Antibody Fv variants against a Nostoc helix-turn-helix protein

The Fv covered a mostly helical surface of an HTH cro/C1-type domain-containing protein from an unclassified Nostoc, where aliphatic and aromatic side chains lay among charged and polar ones. All structures and binding effects described here were computed, not measured.

Target (possibly one domain of the protein): MNAIDSDRKLEIKSLHDFLNKHPMYQRQLALLLGVTTSAVEKWSNGDRRLTQRTINDLNRLHYFLDQNPEIRESYIKTTQCAVC

Starting Fv: VH: QVQLVQSGAEVKKPGSSVKVSCKASGGSYTISVTSWVRQAPGQGLEWMGWILEIDGITNYAQKFQGRVIITADESSNTAYMELNSLKSEDTAVYYCAKKVLRLYWPGDPVHGEALDIWGQGTMVTVSS VL: DIVLTQTPLSLPVSLGDQASISCRSSQSLLDSYGDNRLHWYLQKPGQSPKLLIYKASNRFSGVPDRFSGSGSGTDFTLKISRVEAEDLGVYFCSQNVKGTPITFGAGTKLELK

The two are predicted to dock like this:
């Protein structure tokens, strides 16, 4: 029996939490989340509040990247322009 | 639930190439990593490489570097594995297997932890 | 590459027996979260492999509770409390502690005496 991994589902509480742990371009994050780059831009600049659903998705992505370090490193290698 | 259906068996001559397809259907996910694993007759499992389908990033086992090309077509939900310069020792069943992440499903327990979903396998026979 | 050594390679049983399969790793399979990245698969005759146990001890969906996994670091065990006919086949351990390369043990064939 596997419930949602409650030990880890709320480690990320904001977009800034996520990007501090996983610096990447906004376009890349949008691609991974299945949303538009505009949505990520609006979250980043404060024009839109994150829903609980989006926070849950950020936590699931955080867990996925930690479980797959070579995938994570492919994105982190482009961190010098995190907003691109 | 996601199902993986692979292309049919192939008979190839040494020196040629083979391209095996793996079509995903039935379910939804945001992130998918498709691995290719082969099994020679009476032998164990050998990982060949993977592709992160959303943006085409690949990683190949060193043994196959330079001979294998893994691609994906997002519009058809199909991954491909091409193995070049075939030799008789490449005779094997080739499997695709997926690791998937569903980013929004409250209460669902599934994570991208291991190879959760396997195709039926494609027999490739290399003989003169 | 991380080498996984399974013992025994062949395990003859009678139905109803307890079975125990070992997997030893050349390197620790503990990740930075303290999870053991060791997984067990069953390949029944003529079928593709299917996931049984992930992260050493977690049963995958639909897997009967007669299957249990244990161990940590480099030594892992899969136990079947009462072998049934549908459990016959080849068991593989596999690891992905560093993501890639993924490696497999050579397999343990569970077969009738």
């Amino acid at each position: 029996m596997n419930a949602i991994d409650s030990d880890r589902k709320l480690e990320i509480k904001s977009l800034h939490d996520f990007l501090n742990k996983h610096p990447m371009y906004q376009r890349q994050l949008a691609l991974l989340l299945g949303v538009t780059t505009s949505a990520v831009e609006k979250w980043s600049n404060g024009d839109r509040r994150l829903t609980q659903r989006t926070i849950n998705d950020l936590n699931r992505l955080h867990y996925f990247l930690d479980q797959n370090p070579e995938i994570r490193e492919s994105y982190i290698k482009t961190t010098q322009c995190a907003v691109c | 639930q996601v199902q993986l259906v692979q292309s049919g068996a192939e008979v190839k001559k040494p020196g040629s190439s083979v391209k095996v397809s793996c079509k995903a259907s039935g379910g939804s996910y945001t992130i998918s990593v498709t691995s290719w694993v082969r099994q020679a007759p009476g032998q164990g499992l050998e990982w060949m490489g993977w592709i992160l389908e959303i943006d085409g990033i690949t990683n190949y086992a060193q043994k196959f570097q330079g001979r294998v090309i893994i691609t994906a077509d997002e519009s058809s939900n199909t991954a491909y594995m091409e193995l070049n310069s075939l030799k008789s020792e490449d005779t094997a069943v080739y499997y695709c297997a997926k690791k998937v992440l569903r980013l929004y499903w409250p209460g669902d327990p599934v994570h991208g932890e291991a190879l959760d979903i396997w195709g039926q396998g494609t027999m490739v026979t290399v003989s003169s | 590459d991380i080498v996984l050594t399974q013992t025994p390679l062949s395990l003859p049983v009678s139905l109803g027996d307890q079975a125990s399969i070992s997997c030893r790793s050349s390197q620790s399979l503990l990740d930075s979260y303290g999870d053991n990245r060791l997984h067990w698969y069953l390949q029944k005759p003529g079928q593709s492999p299917k996931l049984l146990i992930y992260k050493a001890s977690n049963r995958f969906s639909g897997v009967p509770d007669r299957f249990s996994g244990s161990g940590s670091g480099t030594d892992f065990t899969l136990k079947i409390s009462r072998v049934e006919a549908e459990d016959l086949g080849v068991y593989f351990c596999s690891q992905n502690v560093k993501g890639t390369p993924i490696t497999f043990g050579a397999g343990t064939k569970l077969e009738l005496k």

Numbering runs sequentially along each chain. Binder residues are marked VH or VL, and unmarked residues are the target's. Each variant was built on, and compared with, the incumbent, the best design up to that point.

1. VH I54F and I57T altered CDR-H2 residues resting on Leu31 and on Ser74 and Tyr75, respectively, while VH V100I changed one without steady contact. Predicted affinity was far lower. No reliable pose emerged, leaving the cause open.

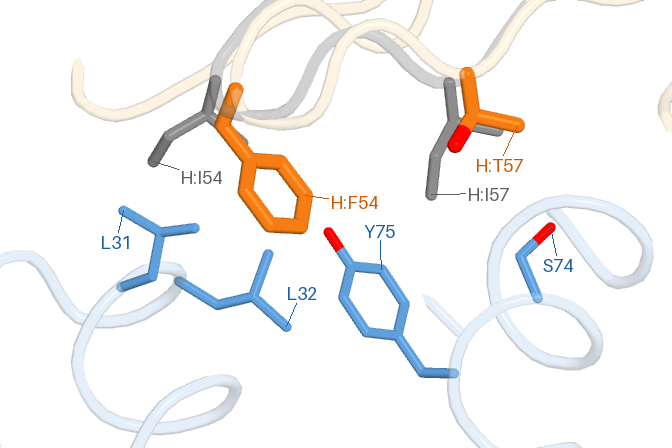
VH I54F and I57T on the incumbent's pose near Leu31, Leu32, Ser74 and Tyr75, with old side chains gray, new ones orange and target residues blue. Each close-up shows one of several predicted models, with close polar atoms joined by dashes; the description keeps to bonds found in a majority of the models.

2. VH T30S, L101S and R102K replaced a threonine grazing Leu32 to Gly34, a leucine against Arg60 and Phe64, and an arginine whose backbone hydrogen-bonded to Arg60. The variant ranked worse and could not be placed confidently. Serine may have offered Phe64 too little nonpolar surface.

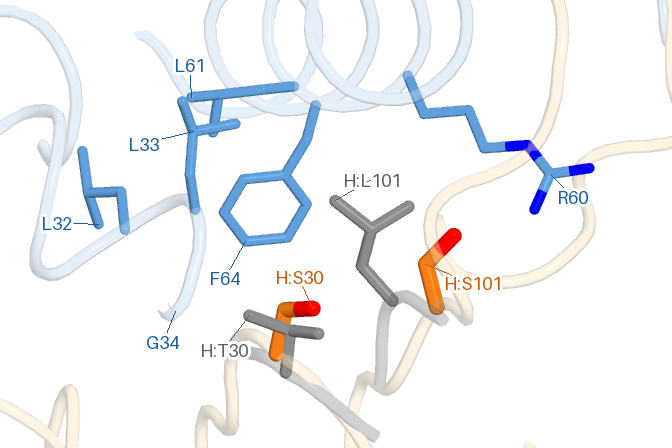
VH L101S and T30S on the incumbent's pose, with Leu32, Leu33, Gly34, Arg60, Leu61 and Phe64.

3. VH I54F and L101I changed residues touching Leu31 and the Arg60/Phe64 pair, and VH H111L one lacking a steady partner. This was a poorer predicted binder, with an uncertain pose. All three new residues were hydrophobic, suggesting that hydrophobicity alone was insufficient.

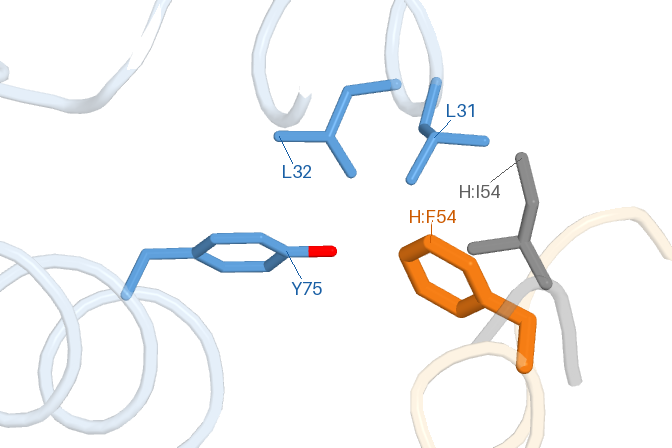
VH I54F with Leu31, Leu32 and Tyr75.

4. VH I54L and L101E altered the same contacts with Leu31, Arg60 and Phe64, alongside VL D31S, where aspartate had no lasting contact. The set was predicted to be strongly deleterious. No dependable pose resulted, although burying a carboxylate against Phe64 would plausibly be costly.

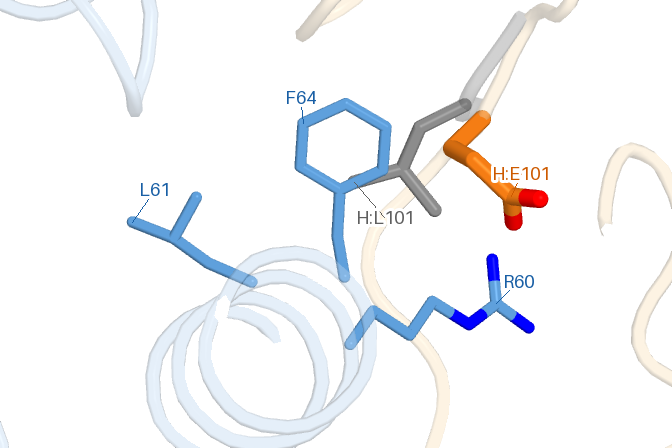
VH L101E on the incumbent's pose, beside Arg60, Leu61 and Phe64.

5. VH L52F replaced a leucine lying on Tyr75, and VH H111D and A114T changed CDR-H3 residues without stable contacts. The combination was predicted to boost binding and became the incumbent. In a shifted pose, VH Phe52 reached Leu32, Ile71 and Tyr75, VH Asp111 met Tyr63, and VH Thr114 touched Phe64 and hydrogen-bonded to Gln67. VH Val110 also gained contacts. Broader packing probably outweighed lost hydrogen bonds to Arg60 and Asp66, though no mutation was tested alone.

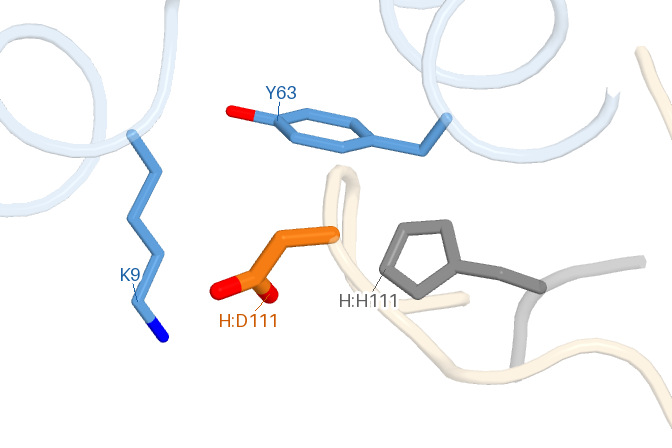
VH H111D near Lys9 and Tyr63, with the previous binder laid onto the new pose.

6. VH V33I, P109G and V110P changed residues that respectively contacted Ile71, brushed Arg60, and lay against Leu10, Asn56, Asn59 and Tyr63. The variant ranked far worse. VH Ile33 added Phe64 and the VH Gly109 backbone bonded to Arg60, but VH Pro110 kept only Leu10, and hydrogen bonds to Gln67 and Glu70 disappeared. Moving the proline may have reshaped CDR-H3 unfavorably.

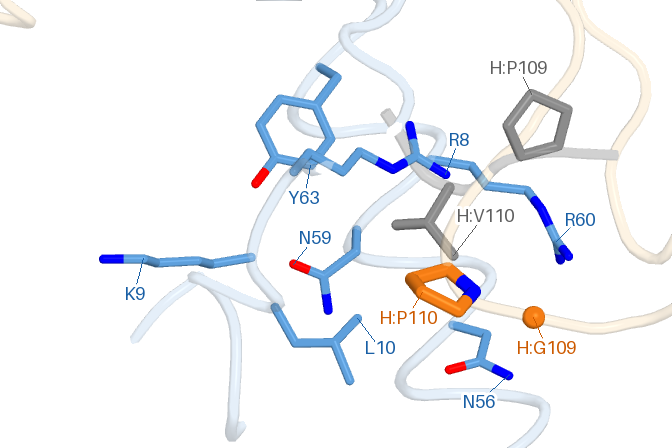
VH V110P and P109G with Arg8, Lys9, Leu10, Asn56, Asn59, Arg60 and Tyr63.

7. VH V33I, at the Ile71 contact, was joined by VH P106E and E113D, at residues grazing Arg60 and Gln67. Together they were predicted to be neutral, and none was retained. VH Ile33 stayed on Ile71, VH Glu106 remained peripheral, and VH Asp113 formed a salt bridge with Arg60. Lost packing on Leu10, Leu31 and Asn56 may have offset the gains.

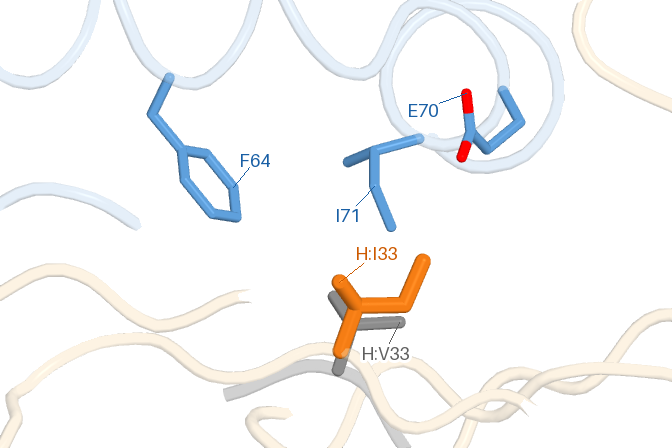
VH V33I with Phe64, Glu70 and Ile71.

8. VH V100I and P109G altered slight contacts with Phe64 and Arg60, while VH V110P replaced the valine spanning Leu10, Asn56, Asn59 and Tyr63. Predicted affinity was lower. The pose moved, none of the new residues held a steady contact, and a backbone bond to Gln67 was again lost, consistent with a disturbed loop.

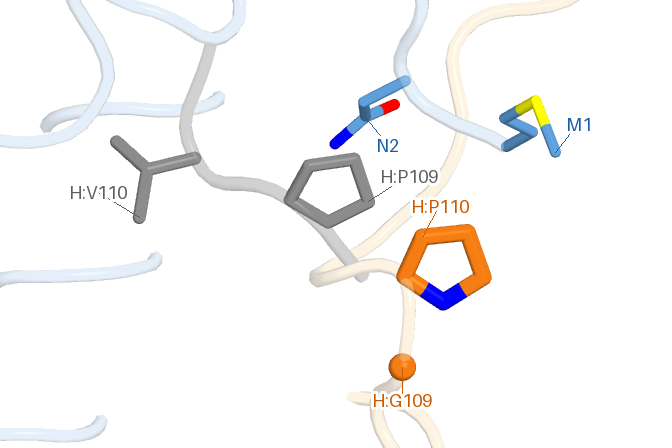
VH V110P and P109G near Met1 and Asn2, with the incumbent laid onto the new pose.

9. VH I31P, D55H and D108L replaced an isoleucine on Leu32 and Phe64, an aspartate on Leu31 and Tyr75, and an aspartate bonded through its backbone to Arg60. They were predicted to diminish binding sharply. With three contact sites changed and no trustworthy pose, the loss could not be assigned.

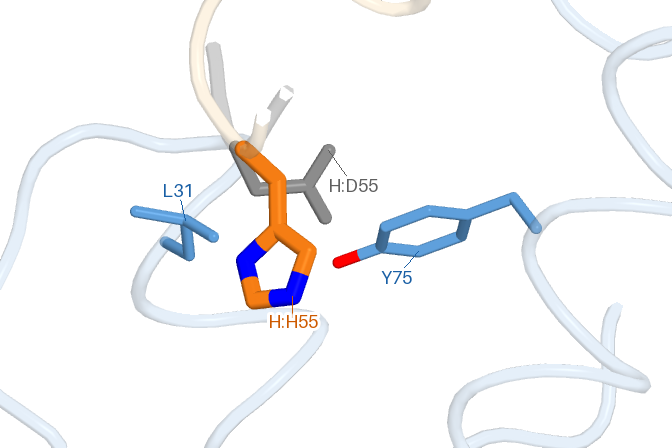
VH D55H on the incumbent's pose, beside Leu31 and Tyr75.

10. VH F52P replaced the ring against Leu32, Ile71 and Tyr75, VH I57L another Tyr75 contact, and VH V110S the valine between Leu10 and Tyr63. The result was a much poorer predicted binder. Its placement was unresolved, but proline and serine presumably could not supply the former packing.

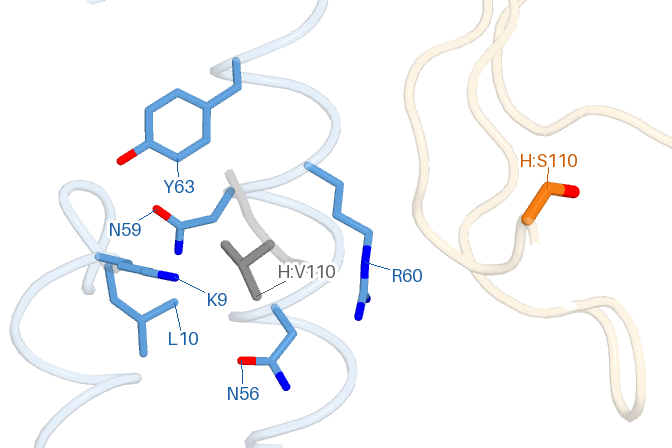
VH V110S on the incumbent's pose, with Lys9, Leu10, Asn56, Asn59, Arg60 and Tyr63.

11. VH L103F changed a leucine against Leu33, Asp57 and Arg60, and VH Y104L a tyrosine that touched Arg53 and hydrogen-bonded to Asp57 and the Leu33 backbone. VH V110P again replaced the valine on Leu10 and Tyr63. Predicted affinity was much lower. VH Phe103 lost steady contact, VH Leu104 packed only on Arg60, and VH Pro110 merely skimmed it. Losing the hold around Leu33, including the tyrosine hydroxyl, probably contributed.

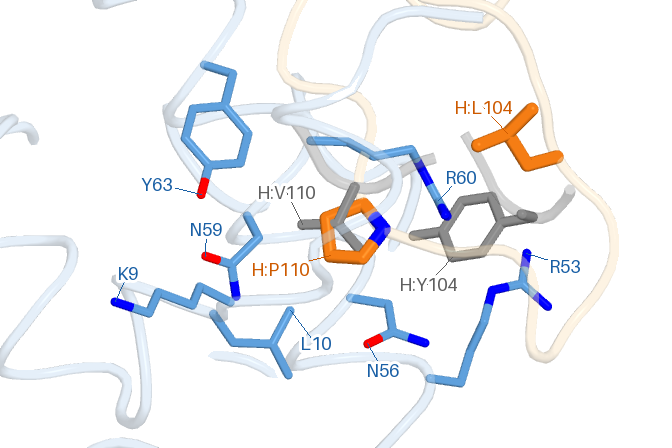
VH V110P and Y104L with Lys9, Leu10, Arg53, Asn56, Asn59, Arg60 and Tyr63.

12. VH V100I and P109G, at marginal contacts with Phe64 and Arg60, accompanied VH D111K, which replaced the aspartate on Tyr63. This variant ranked worse. VH Ile100 still grazed Phe64, VH Gly109 had no steady partner, and VH Lys111 sat at the edge of Arg60, where like charge may have been unfavorable.

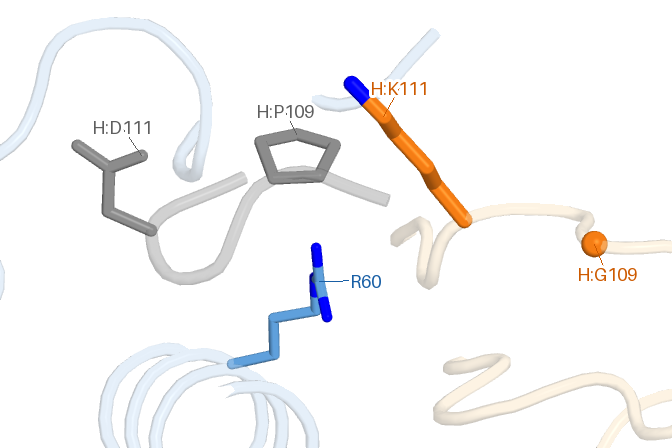
VH D111K and P109G near Arg60, with the incumbent laid onto the new pose.

13. VH I54F, K99I and D111Y changed residues that packed on Leu31 and Leu32, hydrogen-bonded to Asn68, and touched Tyr63, respectively. They were predicted to be highly deleterious. VH Phe54 kept both leucines, VH Ile99 lost contact, and VH Tyr111 lay on Arg60. The pose shifted, and lost packing by VH Val33, Phe52 and Asp55 may have outweighed new bonds to Asp66 and Glu70.

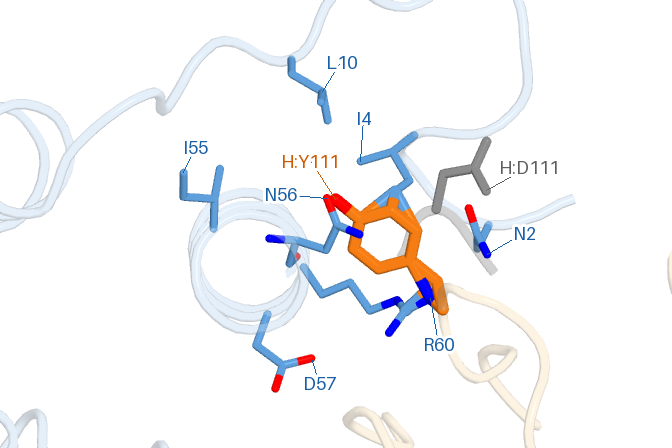
VH D111Y with Asn2, Ile4, Leu10, Ile55, Asn56, Asp57 and Arg60, the incumbent laid onto the new pose.

14. VH L101F replaced the leucine against Arg60, Leu61 and Phe64, VH D108N a residue backbone-bonded to Arg60, and VL I102L one touching Glu70. The variant ranked far worse. VH Phe101 no longer reached Leu61, and the other two lost steady contact. The ring may have fitted poorly, as VH Tyr104 also lost its backbone bond to Asp57.

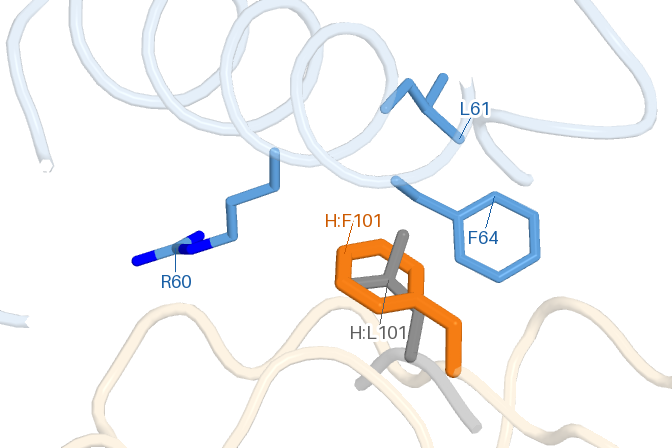
VH L101F with Arg60, Leu61 and Phe64.

15. VH V33I, K99Q and W105G replaced the valine on Ile71, the lysine bonded to Asn68, and a tryptophan barely reaching Arg60. The variant was a far better predicted binder and became the incumbent. VH Gln99 had no steady contact and VH Gly105 stayed marginal, but in a shifted pose VH Ile33 and Phe52 both reached Phe64. Arg60 gained a salt bridge with VH Asp111 and a backbone bond from VH Arg102, while some packing on Leu10, Leu31 and Leu61 was lost. Since V33I had also appeared in unimproved variants, the gain probably depended on its companions, perhaps through a resettling of CDR-H3.

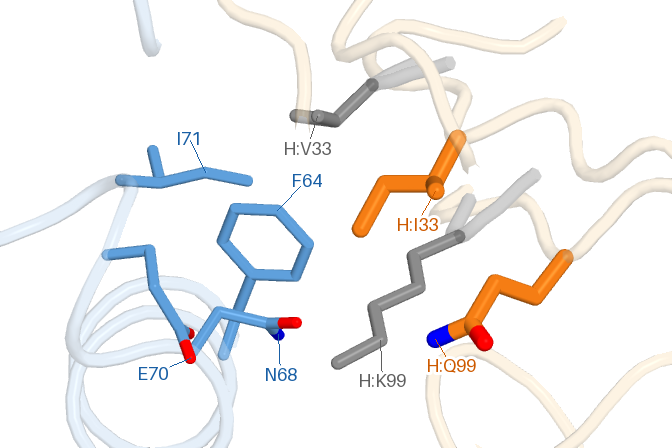
VH V33I and K99Q with Phe64, Asn68, Glu70 and Ile71.

This last variant was the best overall, ranking far better than the start with a confidently modelled interface. It carried VH V33I, L52F, K99Q, W105G, H111D and A114T.

Final Fv: VH: QVQLVQSGAEVKKPGSSVKVSCKASGGSYTISITSWVRQAPGQGLEWMGWIFEIDGITNYAQKFQGRVIITADESSNTAYMELNSLKSEDTAVYYCAKQVLRLYGPGDPVDGETLDIWGQGTMVTVSS VL: DIVLTQTPLSLPVSLGDQASISCRSSQSLLDSYGDNRLHWYLQKPGQSPKLLIYKASNRFSGVPDRFSGSGSGTDFTLKISRVEAEDLGVYFCSQNVKGTPITFGAGTKLELK

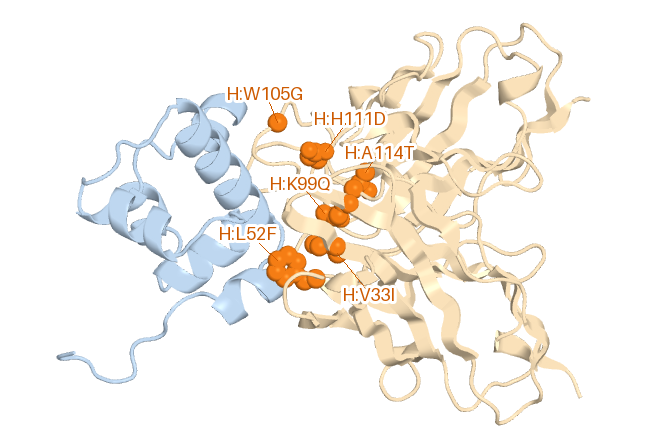
The final complex, with the target pale blue, the binder pale orange and side chains differing from the start as orange spheres.

The predictions favored nonpolar coverage of Leu31, Leu32, Phe64, Ile71 and Tyr75, supplied by isoleucine at VH 31, 33 and 54, tryptophan at VH 50 and phenylalanine at VH 52. Around Leu33, Asp57 and Arg60, they favored leucine at VH 101 and 103, a hydrogen-bonding tyrosine at VH 104, and an acid at VH 111 to pair with Arg60. Polar partners completed the interface, with VH Asp55 bonding to Tyr75, and VH Glu113 and CDR-L1 to Tyr63, Asp66 and Gln67. Every variant altering VH Ile54, Leu101, Pro109, Val110 or Asp111 ranked worse, so such changes appeared best avoided, although each was tested only in combination.